# Reading a Nanobody Interface on a PadR Family Regulator

Target, a PadR family transcriptional regulator from Mycoplasmatota (possibly one domain of it): MISSDVIRGHIDTIILNLLTDKDMYGYELVSVIKEKSNSLFNIKEATLYSVLQRLETKELIVSYFGEKSHGRKRRYYKITPLGRAYLKEMIEEWKILKNIMHHMLGVQKDE

Starting nanobody: QVQLQESGGGLVQAGGSLRLSCAGSGRTDGIFAMAWFRQAPGKEREFVSSIDFRDDEIVYRDSVKGRFTIARDNAANAVYLQMNSLKPEDTAVYYCAALDFRYRDVYWGQGTQVTVSS

Predicted complex (target, then binder):
Amino acid sequence: MISSDVIRGHIDTIILNLLTDKDMYGYELVSVIKEKSNSLFNIKEATLYSVLQRLETKELIVSYFGEKSHGRKRRYYKITPLGRAYLKEMIEEWKILKNIMHHMLGVQKDE
Amino acid sequence: QVQLQESGGGLVQAGGSLRLSCAGSGRTDGIFAMAWFRQAPGKEREFVSSIDFRDDEIVYRDSVKGRFTIARDNAANAVYLQMNSLKPEDTAVYYCAALDFRYRDVYWGQGTQVTVSS
């Protein structure tokens, strides 16, 4: 179990990274986050859509509806090239943070 | 703050060329990537090209690949977009964007108009 305050600073990175694999819709993202975190992180739907709106405003992702000629449509999200560049920076920042925490807390690193 | 200023837009006939430039001023030492976007009337803003300063990775929108070239001036935190073989569908306001790690934000210029007549 991890507190939502701790993971809140990394939600953008998680979502951008998931979208590098394929375009996804909102419920799909909720499910994948739960599955990949072994149910340790269950993002609320309202929180997810707030983050998606923020990422879209910054042009880090775009959205589109599925097939326009069919009666059923879902809003899919797609990472942009700008989002991919941002993700690379966020991953490097995370690696630095991980090393800082291991050093300052005196815990053993996994080799 | 980072401020971005685009220049080089104008009116050109189809098949012609333009060179856009974008210069950053202010606190530019946190910029790690720059990009060009464009927005035609009644359409959503769309990605055109980007350059990542950390590994020199360049990306182009498929519809401009081979016609447009992005380049960085390493001395000046500036980027250029050389636009060749211009088509009427390239008509848009072109925006420069910069990614800054310090505030995890995207900075935008005011835009420069490119008009390609048929």

The site is a largely helical surface, where the target's P81, L82, A85 and Y86 form a mostly nonpolar patch bordered by its charged K58, E59, K88, E89 and E93. Numbering runs sequentially along each chain, without an antibody scheme.

All structures and outcomes here are computed, so they predict binding rather than measure it. Each step makes swaps in the nanobody and is compared with the baseline, the best design up to that point.

## Step 1

Q: What does R54T + R104L do to the starting design?

A: It scores far below the baseline and is dropped. In the original, CDR2's R54 forms a salt bridge with target E89 and hydrogen-bonds to the backbone of A85, while CDR3's R104 pairs with target E93. The variant has no reliable pose. Removing positive charge opposite these glutamates is a likely cause, though neither swap is tested alone.

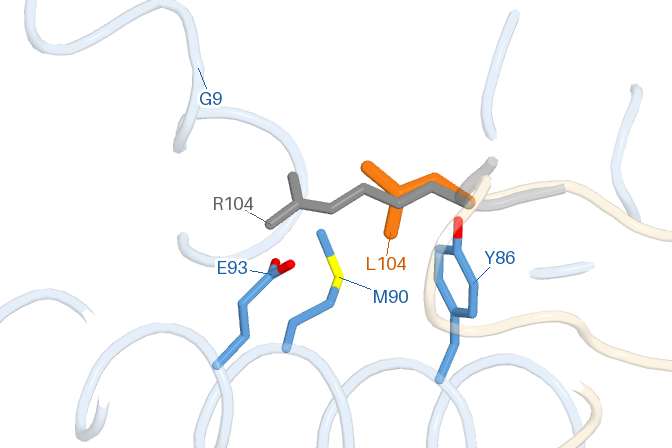
R104L overlaid on the earlier pose near target Y86, M90 and E93, with the old side chain gray, the new one orange and target residues blue. Throughout, dashed lines are the polar contacts of just the one model drawn; a bond that most other predictions lack is treated as absent in the text.

## Step 2

Q: How does R104K fare?

A: It scores above the starting design and becomes the baseline. Lysine keeps the salt bridge to target E93 and lies against M90 instead of Y86. Its backbone hydrogen bond moves from target K58 to Y86, which nanobody D105 stops bonding to. Keeping the charge while adding a nonpolar contact may help in this setting.

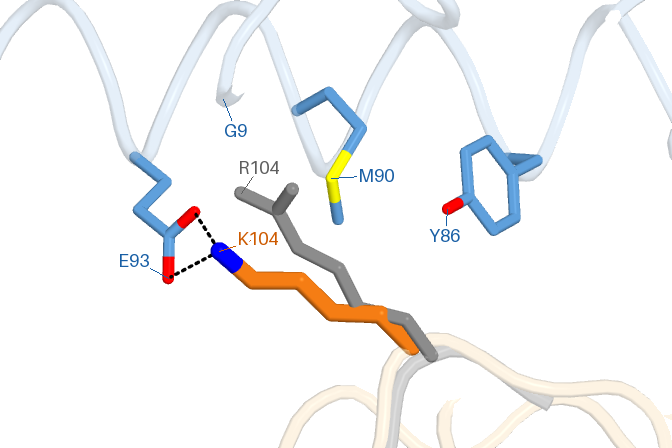
R104K beside target Y86, M90 and E93.

## Step 3

Q: What follows from F32Y + A35F in CDR1?

A: The pair scores below the baseline and is discarded. F32 rests on target Y86 and E89, but tyrosine keeps only E89. Where A35 grazes target L82, phenylalanine reaches P81, L82 and A85. Meanwhile, nanobody F37 leaves target E59 and nanobody V59 leaves target P81, suggesting that the added bulk may displace neighbouring contacts.

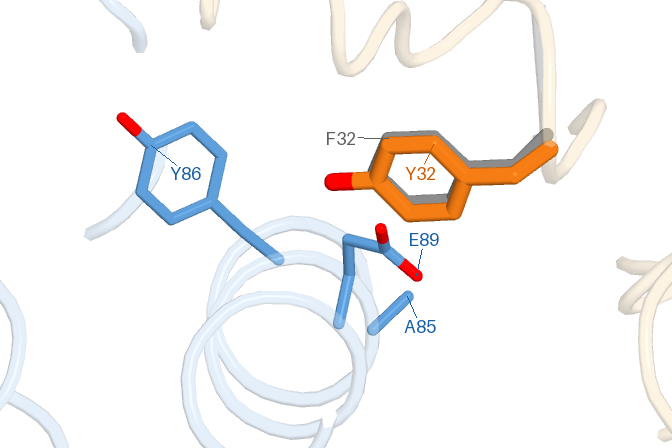
F32Y with target A85, Y86 and E89.

## Step 4

Q: Where does L99S + F101Y in CDR3 land?

A: It falls far below the baseline, which stays. L99 covers target L82, A85 and Y86, and F101 leans on target E89. No convincing pose emerges after the swaps. A serine hydroxyl may be poorly accommodated on the nonpolar patch, but the tyrosine could also contribute.

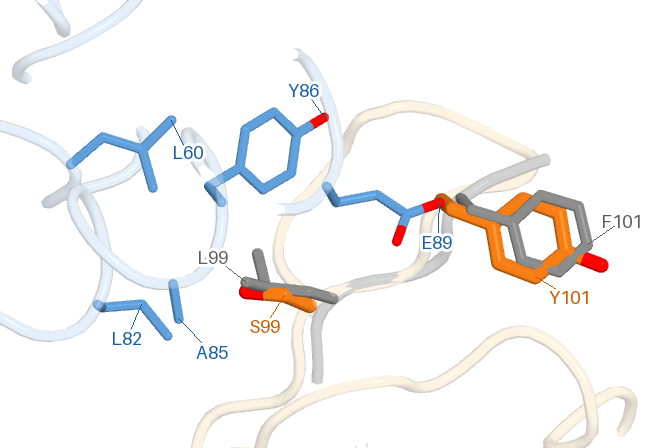
L99S + F101Y near target L82, A85, Y86 and E89.

## Step 5

Q: What is the effect of D55S in CDR2?

A: The variant scores below the baseline, so D55 stays. Aspartate forms a salt bridge with target K88, which serine only brushes. Nanobody D52 also loses its bridge to K88, although D105 regains its backbone bond to target Y86. Weaker charge pairing around K88 probably explains the decline.

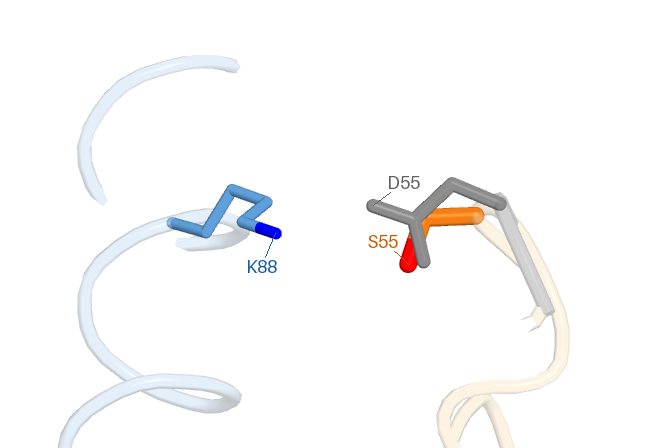
D55S next to target K88.

## Step 6

Q: How does L99Q + V106F in CDR3 compare?

A: Its score is far below the baseline's, and it is set aside. L99 sits on the nonpolar patch, with V106 nearby against target K58 and L82. The variant cannot be placed with confidence. Glutamine's polar amide or phenylalanine's bulk may disturb the fit around L82.

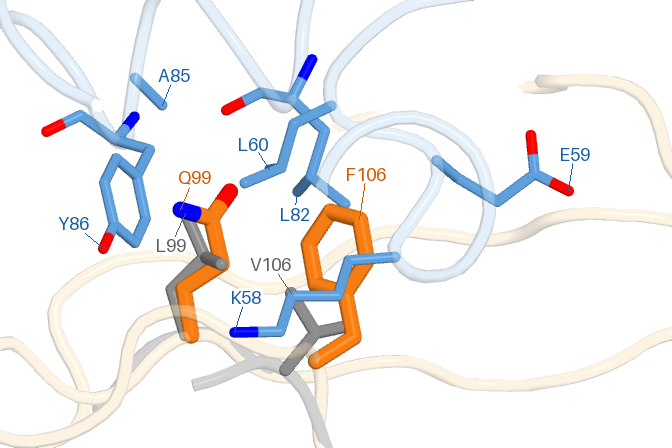
L99Q + V106F overlaid on the earlier pose near target K58, L82, A85 and Y86.

## Step 7

Q: What happens with D55G + K104L?

A: This design scores far below the baseline and goes no further. Glycine cannot replace D55's salt bridge to target K88, nor leucine K104's bridge to E93, and the pose is uncertain. Losing both charge pairs plausibly costs more than losing the aspartate alone in step 5.

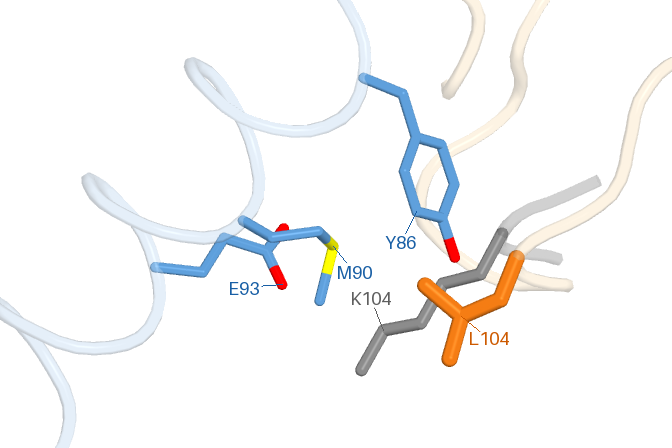
K104L near target Y86, M90 and E93.

## Step 8

Q: What comes of F32M + L99R?

A: The baseline holds, with the variant scoring far below it. F32 and L99 both touch target Y86, and replacing them leaves no dependable pose. Methionine lacks the flat ring, while arginine brings a large charged group to a nonpolar surface. Either could be responsible.

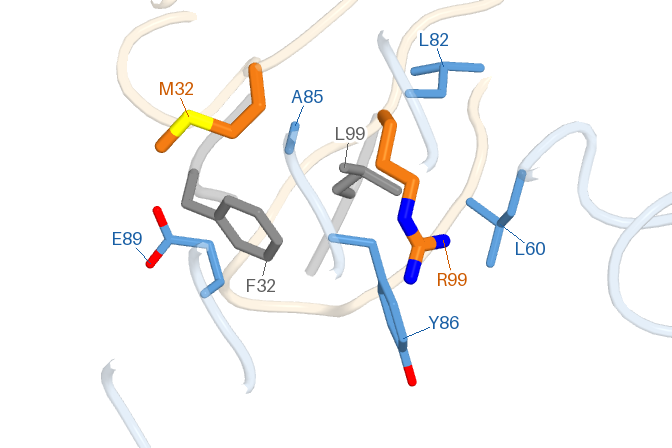
F32M + L99R near target L82, A85, Y86 and E89.

## Step 9

Q: How does L99G + D105F in CDR3 perform?

A: It scores far below the baseline and is not kept. Glycine removes the side chain facing target L82, A85 and Y86, while phenylalanine puts a ring where D105 only skims K58 and Y86. With no trustworthy pose, a looser loop or crowding remains a guess.

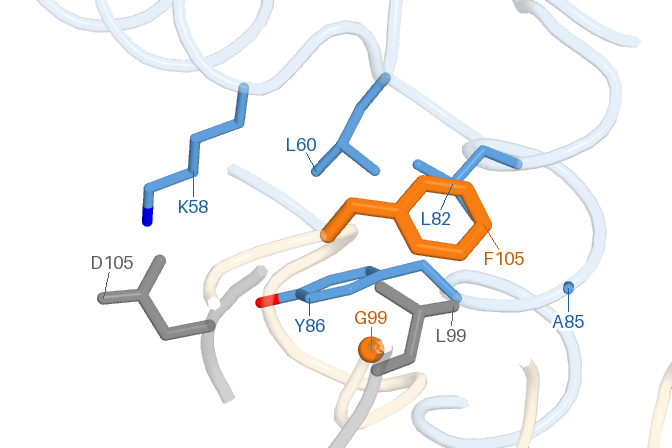
L99G + D105F overlaid on the earlier pose near target K58, L82, A85 and Y86.

## Step 10

Q: Where does F32D + S50R rank?

A: It scores far below the baseline, and both swaps are dropped. The variant's placement is unresolved. Aspartate replaces the ring against target Y86 and E89 and might be repelled by that glutamate. Arginine may also be too large where CDR2's S50 lightly touches target P81.

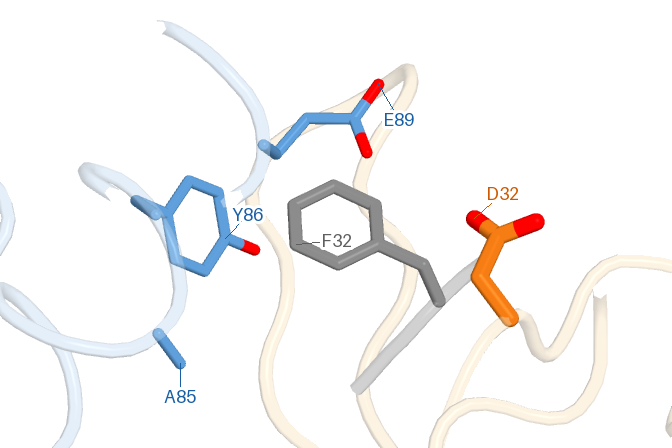
F32D near target A85, Y86 and E89.

## Step 11

Q: What does F101R + Y103E in CDR3 bring?

A: It scores above the baseline, and both swaps carry forward. Like phenylalanine, R101 lies against target E89, but it also forms a salt bridge there. Position 103 has no consistent target contact before or after. The new charge pair is a plausible explanation, though an indirect effect of E103 cannot be excluded.

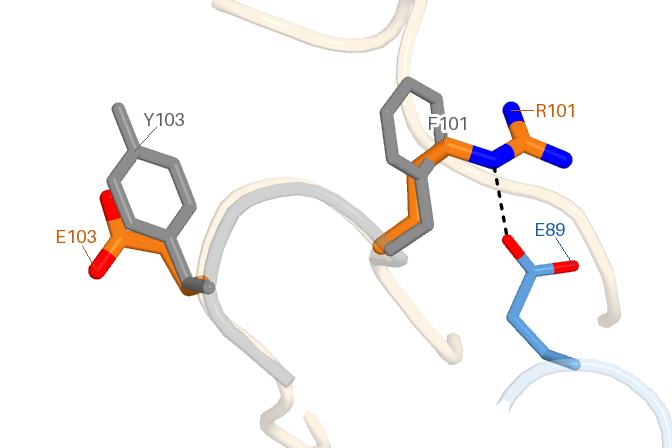
F101R + Y103E with target E89.

## Step 12

Q: What is the result of F32P + V106P?

A: The score drops far below the baseline, which is unchanged. F32 had contacted target Y86 and E89, and V106 target L82, but the variant yields no credible pose. Proline restricts the backbone and lacks an amide hydrogen, so either loop may be distorted.

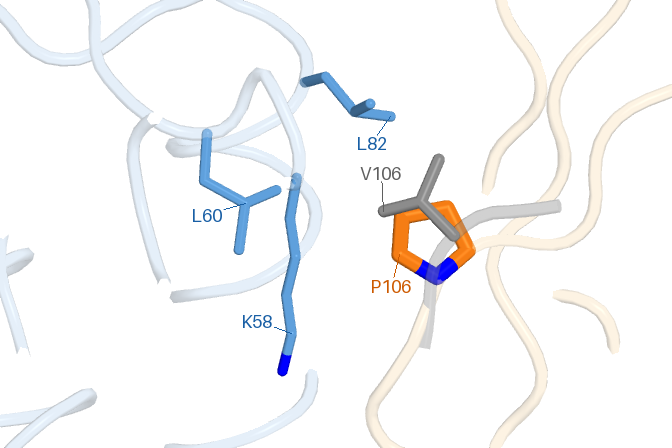
V106P near target K58, L60 and L82.

## Step 13

Q: How does D52N + L99A turn out?

A: Scoring above the baseline, it takes over that role. In CDR2, N52 gives up the salt bridge to target K88 and settles against A85. A99 only grazes target L82 and Y86. Nanobody R54 loses its bond to A85 and its packing against E89, but moves away from the like-charged K88 and touches E92. Nanobody K104 gains a backbone bond to target K58, which V106 now contacts too.

This rearrangement may outweigh the losses, though neither swap can take sole credit. It shows that leucine is not essential at 99.

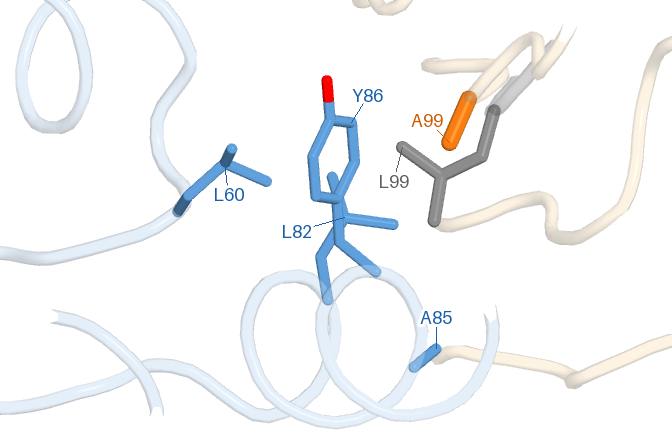
L99A facing target L82, A85 and Y86.

## Step 14

Q: What does the reversal K104R do?

A: It scores about level with the baseline, so lysine remains. Arginine keeps the bridge to target E93 and the backbone bonds to K58 and Y86, losing only the M90 contact. Lysine's edge in step 2 apparently depends on its surroundings.

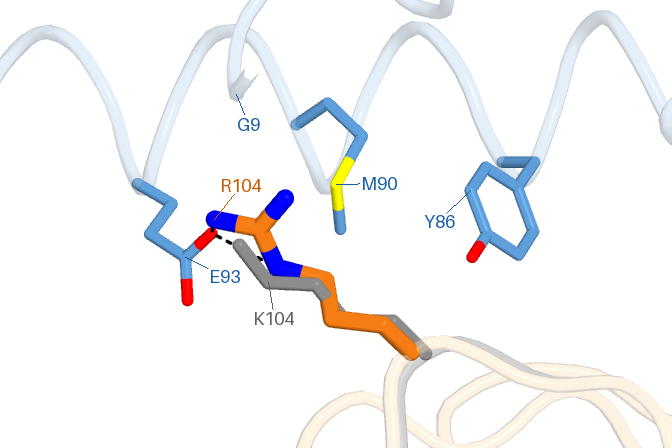
K104R beside target Y86, M90 and E93.

## Step 15

Q: And how does K104Y fare?

A: Tyrosine scores below the baseline and is not adopted. It keeps the backbone bonds and lies against target Y86, M90 and E93, while nanobody V106 also reaches Y86. However, the salt bridge to E93 becomes a hydrogen bond. The extra packing seems not to repay the lost charge.

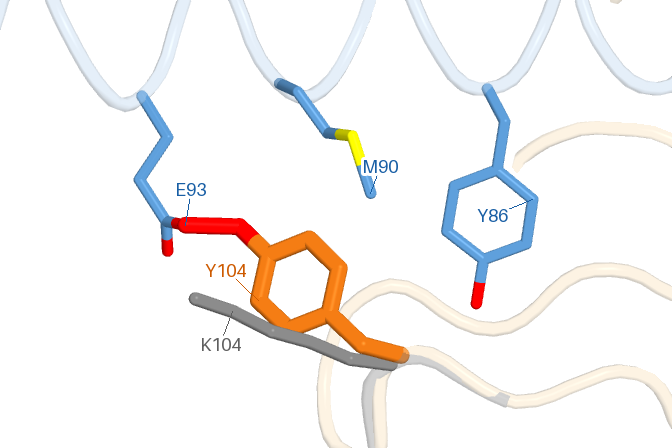
K104Y beside target Y86, M90 and E93.

## Step 16

Q: What does D56G + A97G change?

A: The pair scores above the baseline and is kept. CDR2's position 56 has no lasting target contact either way. CDR3's position 97 loses a faint touch on target L82, and nanobody R54 leaves target E92. These contacts do not explain the gain.

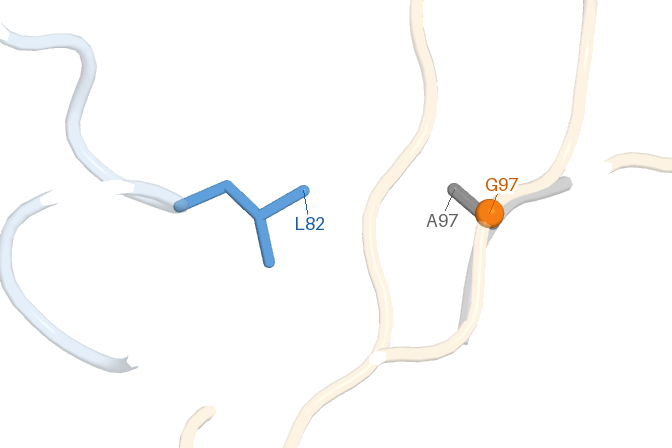
A97G near target L82.

## What the target wants

The best design comes from step 16 and carries D52N + D56G + A97G + L99A + F101R + Y103E + R104K. It scores far above the start, with a confidently predicted interface.

Final nanobody: QVQLQESGGGLVQAGGSLRLSCAGSGRTDGIFAMAWFRQAPGKEREFVSSINFRDGEIVYRDSVKGRFTIARDNAANAVYLQMNSLKPEDTAVYYCGAADRREKDVYWGQGTQVTVSS

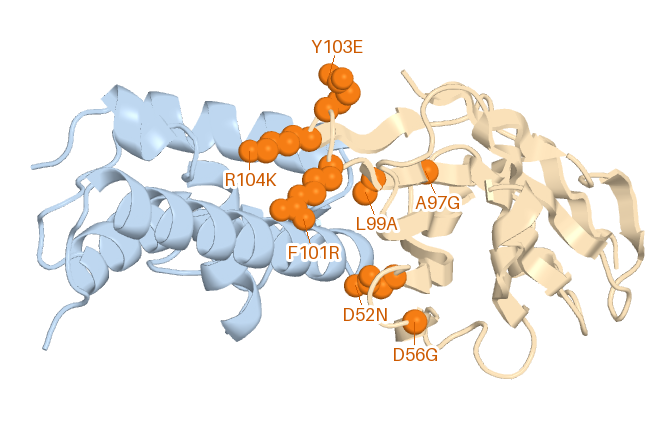
The final complex, with the target pale blue, the nanobody pale orange and side chains that differ from the start as orange spheres.

The predictions favor complementary charges around a nonpolar centre. The nanobody needs lysine or arginine at 104 for target E93, and does well with R54 and R101 facing target E89. Its acidic D55 and E57 pair with target K88, and its framework R45 with target E59.

In the centre, nanobody F32 covers target Y86, while A35, F37 and V106 meet target L82, and F47 and V59 meet target P81. Position 99 accommodates leucine, or alanine alongside N52.

The predictions argue against removing the charge at 55 or 104. Less certainly, because these swaps come only in pairs, they disfavor replacing F32 or V106, adding bulk at 35, 50 or 105, and putting glycine or a polar side chain at 99.